Engineer: What surface does this 72-residue minibinder cover on its target, an HTH marR-type domain-containing protein?

Target: MPNPSAAGSAADVPPVDLETSAGESDHEALRLWLRLLTCTTLIEGDIRSRLRQEFAVTLPRFDLMSQLDRHPEGLKMGELSRRMMVTGGNVTGITDQLQQEGLVTREALPTDRRAFLIRLTPAGREAFSRMARAHESWVEQLFAGLAETDRRTLFRVLGRLKTSLTTT

Starting binder: MSEFDRFVAEAFRLHADMKDADDEGDGEDDDRDDRRAKNALKSHLRRGALESSNPDIRGFAALYHRQLWGPV

This is the structural model for those sequences.
């Protein structure tokens, strides 16, 4: 709640404190978006640091393997790039490195030799599983500051937002 | 487009640049694009919070900075 100046000698109306805005309608949607954006930035930063420390891998590499794990049938390069949850990674370069390491395969589609189907190998799936277990533990720690009821409420409300954004 | 809208758009663009720089694949955090991108966003928010005559910009920038790095 803003605490307006008792005497407005410098300004006729005290500035609105967006952090504690009384009315709740003052840029409410933008403030909500900002909170989501900063929370995801902080969470990703922690995960990025732990991935580097414990596995010597980057967040885009982890994300790319995560997408392939969820799609065992494989993904085309364009679809893989579109599904990535983080930006800034060189998807083609990461895929090349993983292939050289024996963690993914790349196979030309019969109907379009310019298109490749990317999949995890068994070794790639095993490597990802180790990282995924650690990652789940880190995520649990990151949300441990919220009471269970707040976590469930947050999950439910974000689910409704996601449905709204995908159903128009 | 309003001054506030332009300020917000630039802040979000700089934020995206910062996230992109953080994902460098060499494992070295010794600063080239990472520190420049982080400093660019931080400076933009500090200028908005400390120097803007627009109270919406001051409040938004201060909130944004506080959520990432504490008070301006």
């Amino acid at each position: 709640m803003p605490n307006p100046s008792a005497a407005g000698s410098a300004a006729d109306v005290p500035p609105v404190d967006l952090e504690t805005s009384a009315g709740e309608s003052d840029h409410e949607a933008l403030r909500l978006w900002l909170r989501l954006l900063t929370c995801t930035t902080l969470i990703e930063g922690d995960i990025r640091s732990r991935l580097r420390q414990e596995f010597a891998v980057t967040l885009p590499r982890f994300d790319l393997m995560s997408q392939l794990d969820r799609h065992p049938e494989g993904l085309k390069m364009g679809e893989l790039s579109r599904r990535m949850m983080v930006t800034g990674g060189n998807v083609t370069g990461i895929t090349d490195q993983l292939q050289q390491e024996g963690l993914v395969t790349r196979e030309a589609l019969p109907t379009d030799r310019r298109a490749f189907l990317i999949r995890l190998t068994p070794a790639g799936r095993e490597a990802f599983s180790r990282m995924a277990r650690a990652h789940e533990s880190w995520v649990e720690q990151l949300f441990a500051g919220l009471a269970e009821t707040d976590r469930r409420t947050l999950f439910r409300v974000l689910g409704r937002l996601k449905t709204s954004l995908t159903t128009t | 487009m309003s001054e506030f809208d332009r300020f917000v758009a630039e802040a979000f663009r700089l934020h995206a640049d910062m996230k992109d720089a953080d994902d460098e694949g060499d494992g070295e955090d010794d600063d080239r694009d990472d520190r420049r991108a982080k400093n660019a966003l931080k400076s933009h928010l500090r200028r908005g919070a400390l120097e803007s005559s627009n109270p919406d910009i001051r409040g938004f920038a201060a909130l944004y900075h506080r959520q990432l790095w504490g008070p301006v």

Analyst: It covers a target helix that runs from hydrophobic Leu30, Trp33, Leu34 and Leu37, past Thr38 and Thr41, to charged Glu44 and Arg48, and it reaches the loop around Thr87. All structures and binding changes here come from computation, not measurement.

Engineer: The first variant changes binder phenylalanine 4 to threonine and aspartate 20 to leucine. In helix 1, Phe4 rests against target His27 and Leu30, and Asp20 hydrogen-bonds to target Thr87. Would you expect a looser hold?

Analyst: Yes, the predicted hold is far looser. No reliable bound arrangement emerges. Losing either the ring or the hydrogen bond could matter, but their effects can't be separated. The start remains the current lead.

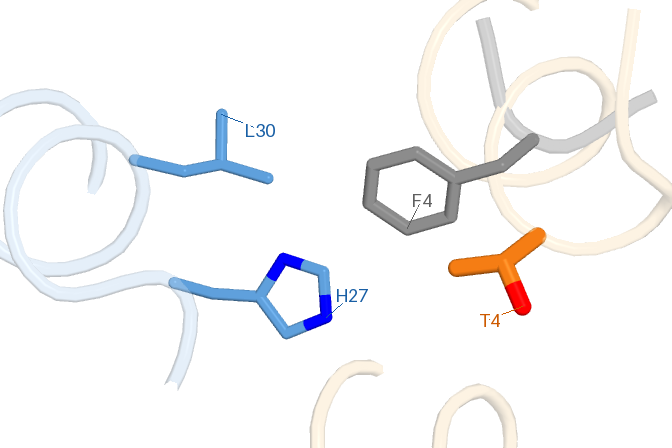
Binder phenylalanine 4 to threonine beside target His27 and Leu30, with the old side chain gray, the new one orange and target residues blue. Throughout, dashed lines are the polar contacts of just the one model drawn; the text follows the consensus of the predictions, so the two can differ.

Engineer: Leu63, in binder helix 3, lies against target Leu34. Is leucine 63 to glutamate bad news for binding?

Analyst: No, good news: predicted binding rises, making this the current lead. Glu63 only grazes target Arg35, while binder Asp23 picks up target Val86. Charge attraction to the arginine may help, though such light contact explains little.

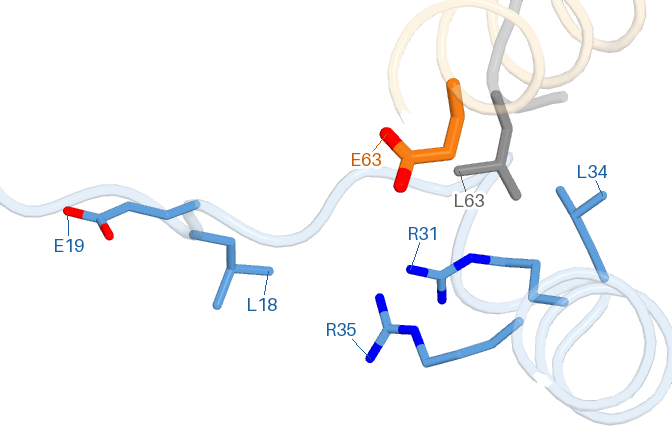
Binder leucine 63 to glutamate, with target Arg31, Leu34 and Arg35.

Engineer: Binder loop residue Asp26 just brushes target Thr58. After aspartate 26 to leucine, does the binder attach better?

Analyst: Yes, it is predicted to attach better, and the swap is kept. Leu26 nestles against target Arg52, Ala56, Val57 and Thr58. Burying a hydrophobic side chain there probably outweighs the loss of binder Asp23's contact with target Val86.

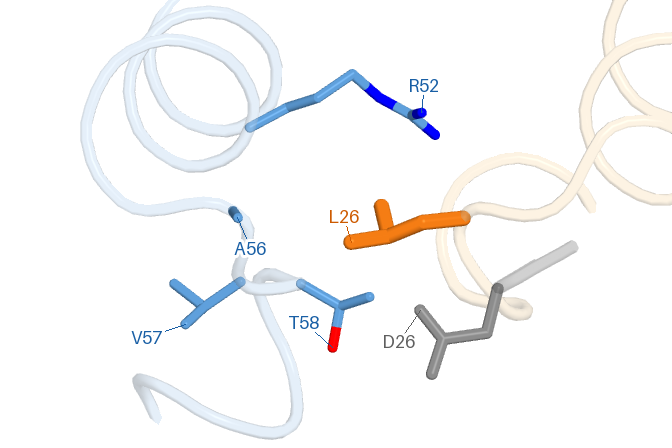
Binder aspartate 26 to leucine, with target Arg52, Ala56, Val57 and Thr58.

Engineer: Binder Phe4 meets target His27 and Leu30, and Tyr64 in binder helix 3 meets target Leu34 and Thr38. Does pairing phenylalanine 4 to tyrosine with tyrosine 64 to phenylalanine leave binding unchanged?

Analyst: No, computed binding drops sharply, so neither stays. Phe64 keeps both partners, but Tyr4 hardly reaches Leu30. Binder Val8 loses target Leu30, and binder His15 loses its packing against target Thr41. Helix 1 may sit less well, though either swap could be responsible.

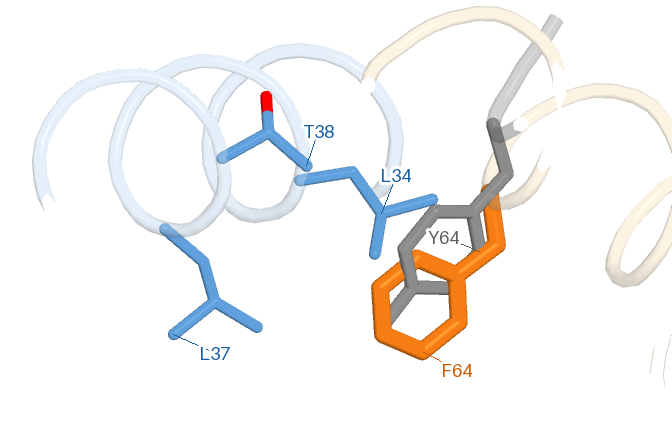
Binder tyrosine 64 to phenylalanine, with target Leu34, Leu37 and Thr38.

Engineer: Lys19, in binder helix 1, forms a salt bridge with target Glu44. Should lysine 19 to aspartate loosen the hold?

Analyst: Yes, the modelled hold loosens, so lysine stays. Asp19 merely skims target Arg48. Reversing the charge removes the bridge and may also repel Glu44.

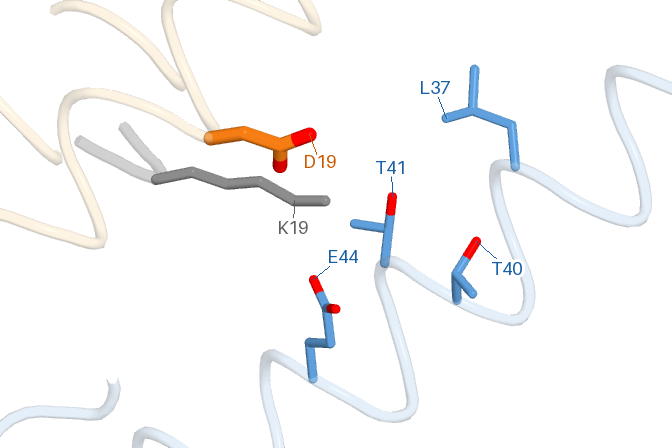
Binder lysine 19 to aspartate, with target Thr41 and Glu44.

Engineer: In the same binder helix, Phe12 spans target Leu30, Trp33 and Leu37. Is phenylalanine 12 to isoleucine bad news?

Analyst: Yes, predicted binding suffers badly, and the current lead stands. Ile12 retains only Trp33, and binder Val8 loses target Leu30. Being hydrophobic seems insufficient here: the patch likely needs the ring's breadth.

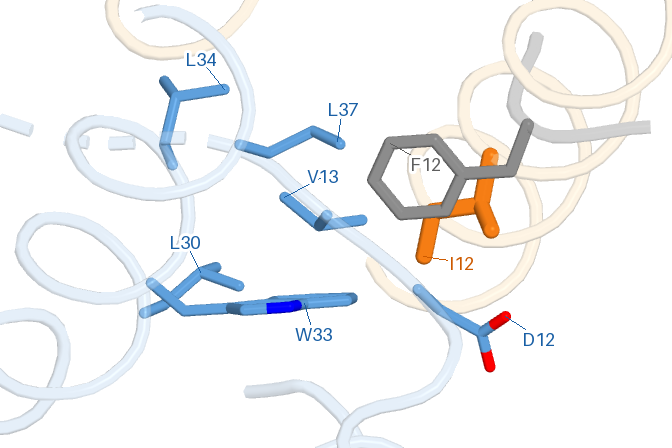
Binder phenylalanine 12 to isoleucine, with target Leu30, Trp33 and Leu37.

Engineer: Further along, binder Asp22 leans on target Arg48. Does aspartate 22 to alanine make the binder attach better?

Analyst: Yes, far better in the prediction, and this becomes the current lead. Ala22 still touches Arg48, and the binder shifts position. Alanine favors helices more than aspartate does, which may help, but the contacts don't explain so large a gain.

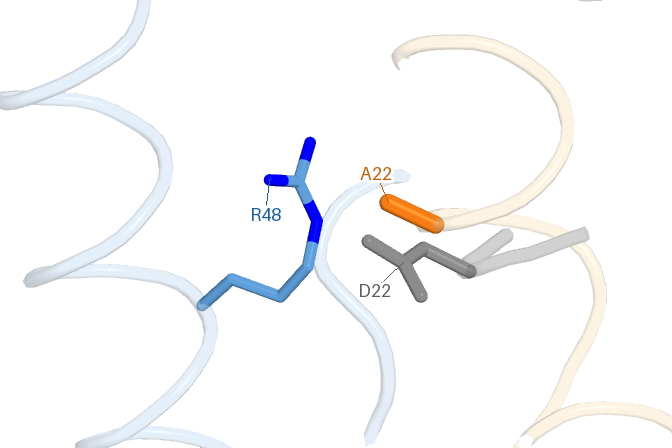
Binder aspartate 22 to alanine, with target Arg48.

Engineer: Leu68, in binder helix 3, covers target Thr38, Thr41 and Leu42. Does leucine 68 to threonine leave binding as it is?

Analyst: No, computed binding goes down, so leucine remains. The binder moves, and Thr68 makes only glancing contact with Thr38. The shorter, more polar side chain probably cannot fill that space.

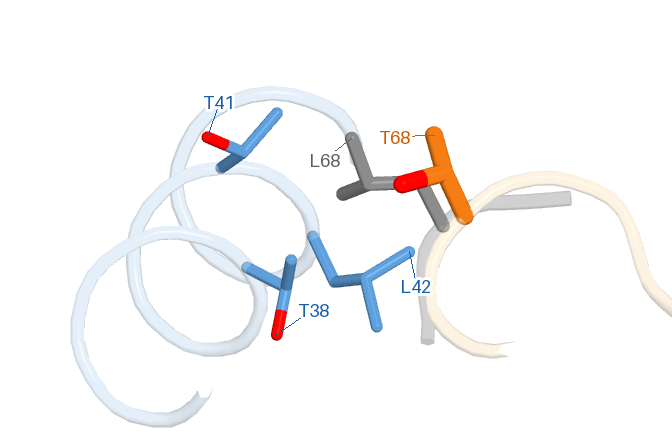
Binder leucine 68 to threonine, with target Thr38, Thr41 and Leu42.

Engineer: Back at binder Phe4, against target His27 and Leu30, would you expect phenylalanine 4 to lysine to loosen the grip?

Analyst: Yes, it is predicted to loosen, and the swap is dropped. In a shifted arrangement, Lys4 touches and hydrogen-bonds to His27 but loses Leu30. The new bond apparently cannot replace the ring's hydrophobic packing.

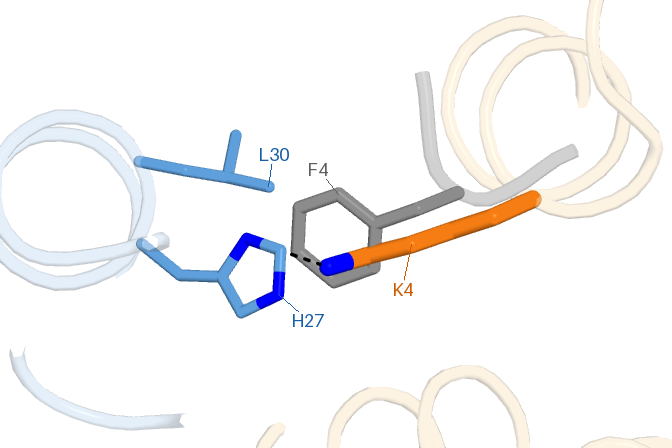
Binder phenylalanine 4 to lysine, with target His27 and Leu30.

Engineer: Arg66, in binder helix 3, has no lasting contact with the target. Is arginine 66 to tyrosine bad news?

Analyst: No, it's neutral: predicted binding is about the same, and the current lead stands. Tyr66 finds no stable partner either, which likely explains this, although the binder shifts and its Glu63 gains target Leu34.

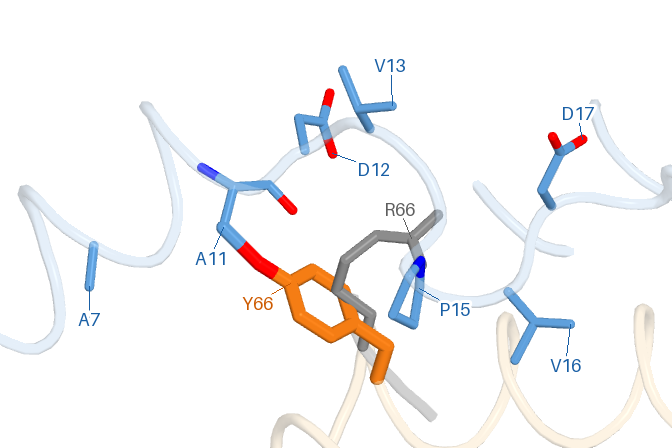
Binder arginine 66 to tyrosine, with target Asp12, Val13 and Pro15.

Engineer: His15, in binder helix 1, touches target Leu37 and Thr41 and hydrogen-bonds to the latter. After histidine 15 to phenylalanine, is attachment better?

Analyst: No, modelled attachment is far weaker, so histidine stays. Phe15 touches both residues, but the binder shifts and the hydrogen bond disappears. That suggests the ring's polar nitrogen matters.

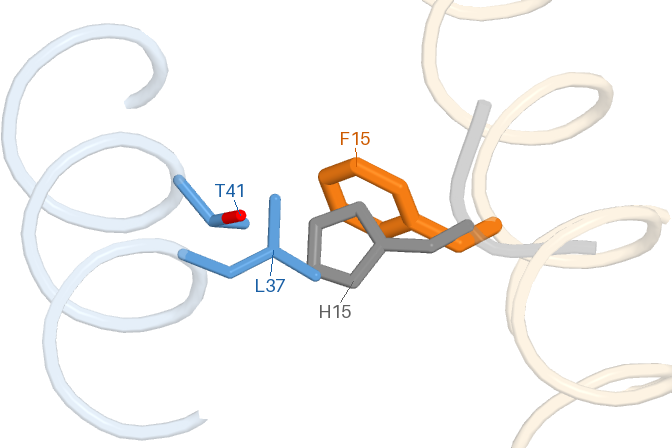
Binder histidine 15 to phenylalanine, with target Leu37 and Thr41.

Engineer: Late in binder helix 1, Asp23 salt-bridges target Arg48 and touches target Pro60, while binder Glu24 has no regular partner. Do aspartate 23 to asparagine and glutamate 24 to alanine together leave binding unchanged?

Analyst: No, predicted binding goes up, and both join the current lead. Asn23 hydrogen-bonds to target Arg48 and the Thr87 backbone, and fits against target Pro60 and Gly88. Ala24 only brushes Gly88. As the binder resettles, its Asp20 bonds to Thr87 and touches Gly88. This network plausibly helps, though neither swap can take sole credit.

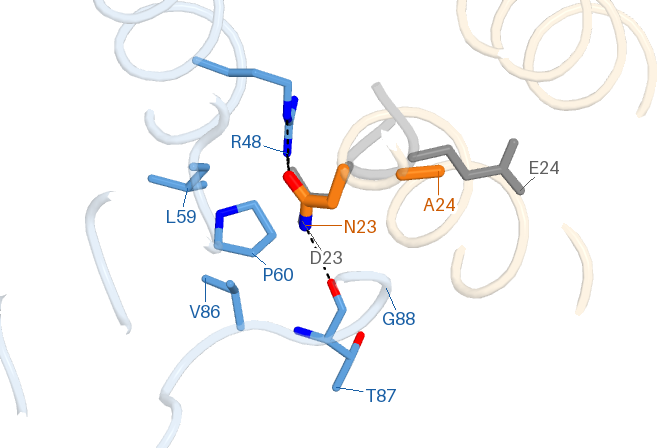
Binder aspartate 23 to asparagine and glutamate 24 to alanine, with target Arg48, Pro60, Thr87 and Gly88.

Engineer: With binder Ala24 just brushing target Gly88, would alanine 24 to proline loosen the hold?

Analyst: Yes, the computed hold loosens greatly, so alanine stays. Pro24 has no consistent partner and probably distorts the helix. The repositioned binder gains a backbone hydrogen bond to target Arg48 and contacts with target Gly93 and Ile94. However, it loses Lys19's bridge to target Glu44, Asn23's contact with target Gly88 and Leu26's backbone bond to target Arg52.

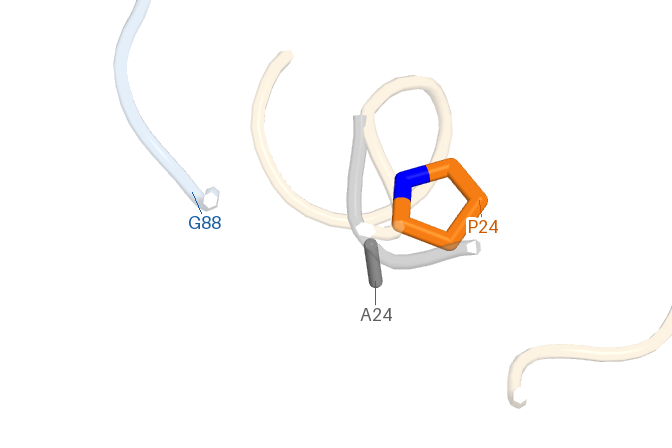
Binder alanine 24 to proline, with target Gly88.

Engineer: Besides that backbone bond, binder Leu26 sits against target Arg52, Ala56, Val57 and Thr58. Is leucine 26 to alanine bad news?

Analyst: Yes, predicted binding suffers, and leucine is retained. Ala26 keeps the bond but none of the packing. The binder shifts, and its Ala22 gains a backbone bond to target Arg48, apparently too little to replace leucine's bulk.

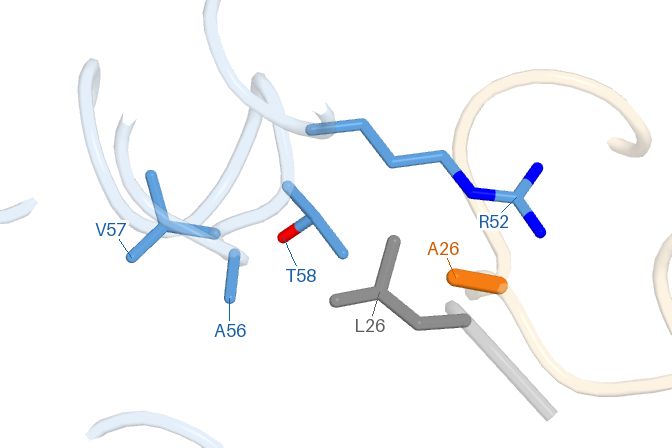
Binder leucine 26 to alanine, with target Arg52, Ala56, Val57 and Thr58.

Engineer: Binder Lys19 now touches target Thr41 as well as bridging to Glu44. Does lysine 19 to arginine improve attachment?

Analyst: No, it is expected to attach about as before, so lysine stays. Arg19 keeps the bridge in a shifted arrangement, without the Thr41 contact. Taken with the aspartate variant, this suggests positive charge is what counts.

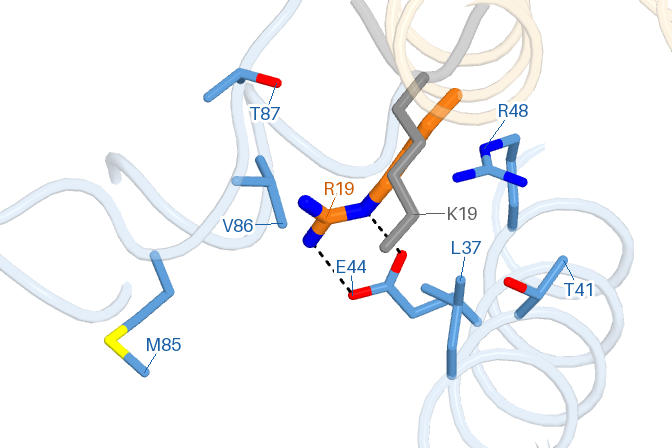
Binder lysine 19 to arginine, with target Thr41, Glu44 and Arg48.

Engineer: Binder Asn23 links target Arg48, Pro60, Thr87 and Gly88. Does asparagine 23 to glutamine leave binding unchanged?

Analyst: No, modelled binding falls, and the current lead stands. Gln23 keeps only Pro60, and as the binder moves, its Asp20 loses target Thr87 and Gly88. The extra methylene likely carries the amide out of bonding position.

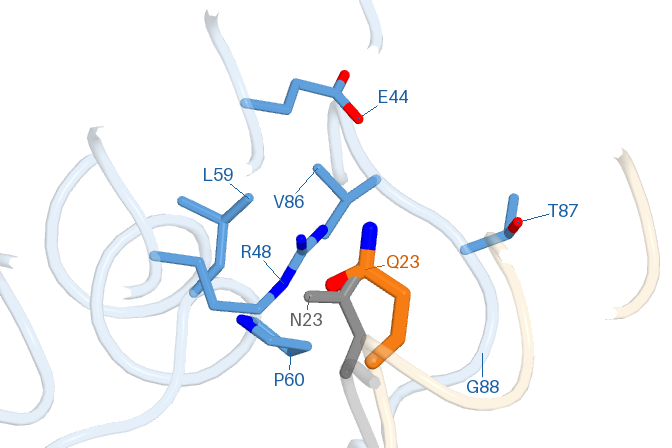
Binder asparagine 23 to glutamine, with target Arg48, Pro60, Thr87 and Gly88.

Engineer: Binder His15 still touches target Leu37 and bonds to target Thr41. In the current lead, would histidine 15 to phenylalanine loosen the hold?

Analyst: Yes, the predicted loss is again large, and histidine remains. Phe15 keeps the packing without the hydrogen bond, and the shifted binder's Leu68 loses target Leu42. The same result in both backgrounds strengthens the case for that bond.

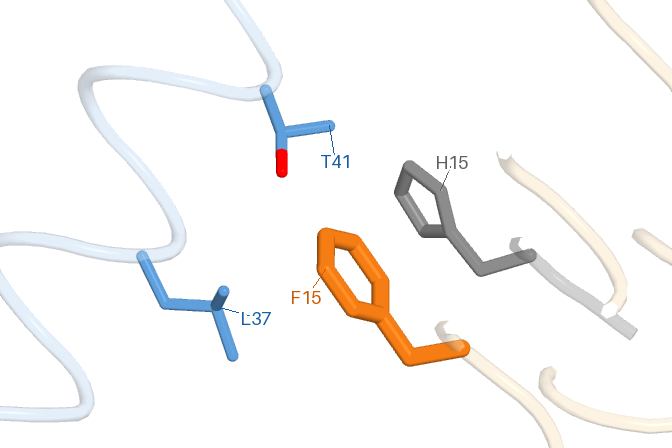
Binder histidine 15 to phenylalanine, beside target Leu37 and Thr41.

Engineer: Which design comes out best overall?

Analyst: The one combining leucine 63 to glutamate, aspartate 26 to leucine, aspartate 22 to alanine, aspartate 23 to asparagine and glutamate 24 to alanine. It is predicted to bind far better than the start, with a confidently modelled interface.

Its sequence: MSEFDRFVAEAFRLHADMKDAANAGLGEDDDRDDRRAKNALKSHLRRGALESSNPDIRGFAAEYHRQLWGPV

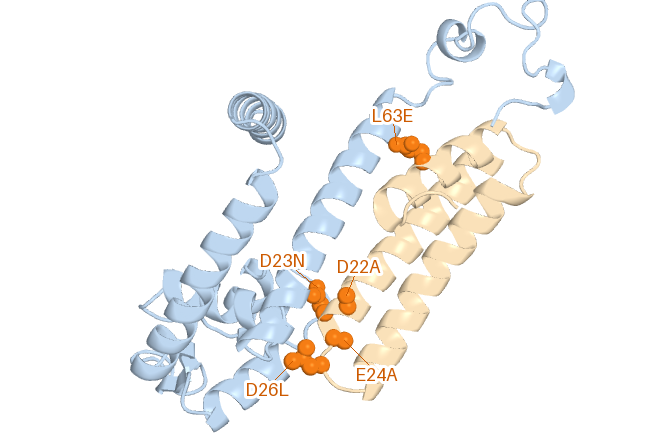
The final complex, with the target pale blue, the binder pale orange and side chains that differ from the start as orange spheres.

Engineer: What does this target want from a binder?

Analyst: The predictions favor phenylalanines at binder positions 4 and 12 over the hydrophobic patch around target Leu30, histidine at 15 bonding to target Thr41, and a positive charge at 19 facing target Glu44. They favor alanine at 22, and Asp20 and Asn23 bonding to the target loop at Thr87. Leucine suits position 26, against target Arg52 and Ala56 to Thr58, and position 68, against target Thr38, Thr41 and Leu42.

Binder Val8, Phe60, Tyr64 and Gln67 complete the cover of the target helix, and binder Asp31 bridges to target Arg52, though no variant isolates their roles. Glutamate is preferred to leucine at binder position 63, for unclear reasons.

In the binder, the predictions argue against shrinking the side chains at 12, 26 or 68, and against lysine at 4, phenylalanine at 15, aspartate at 19, glutamine at 23 or proline at 24.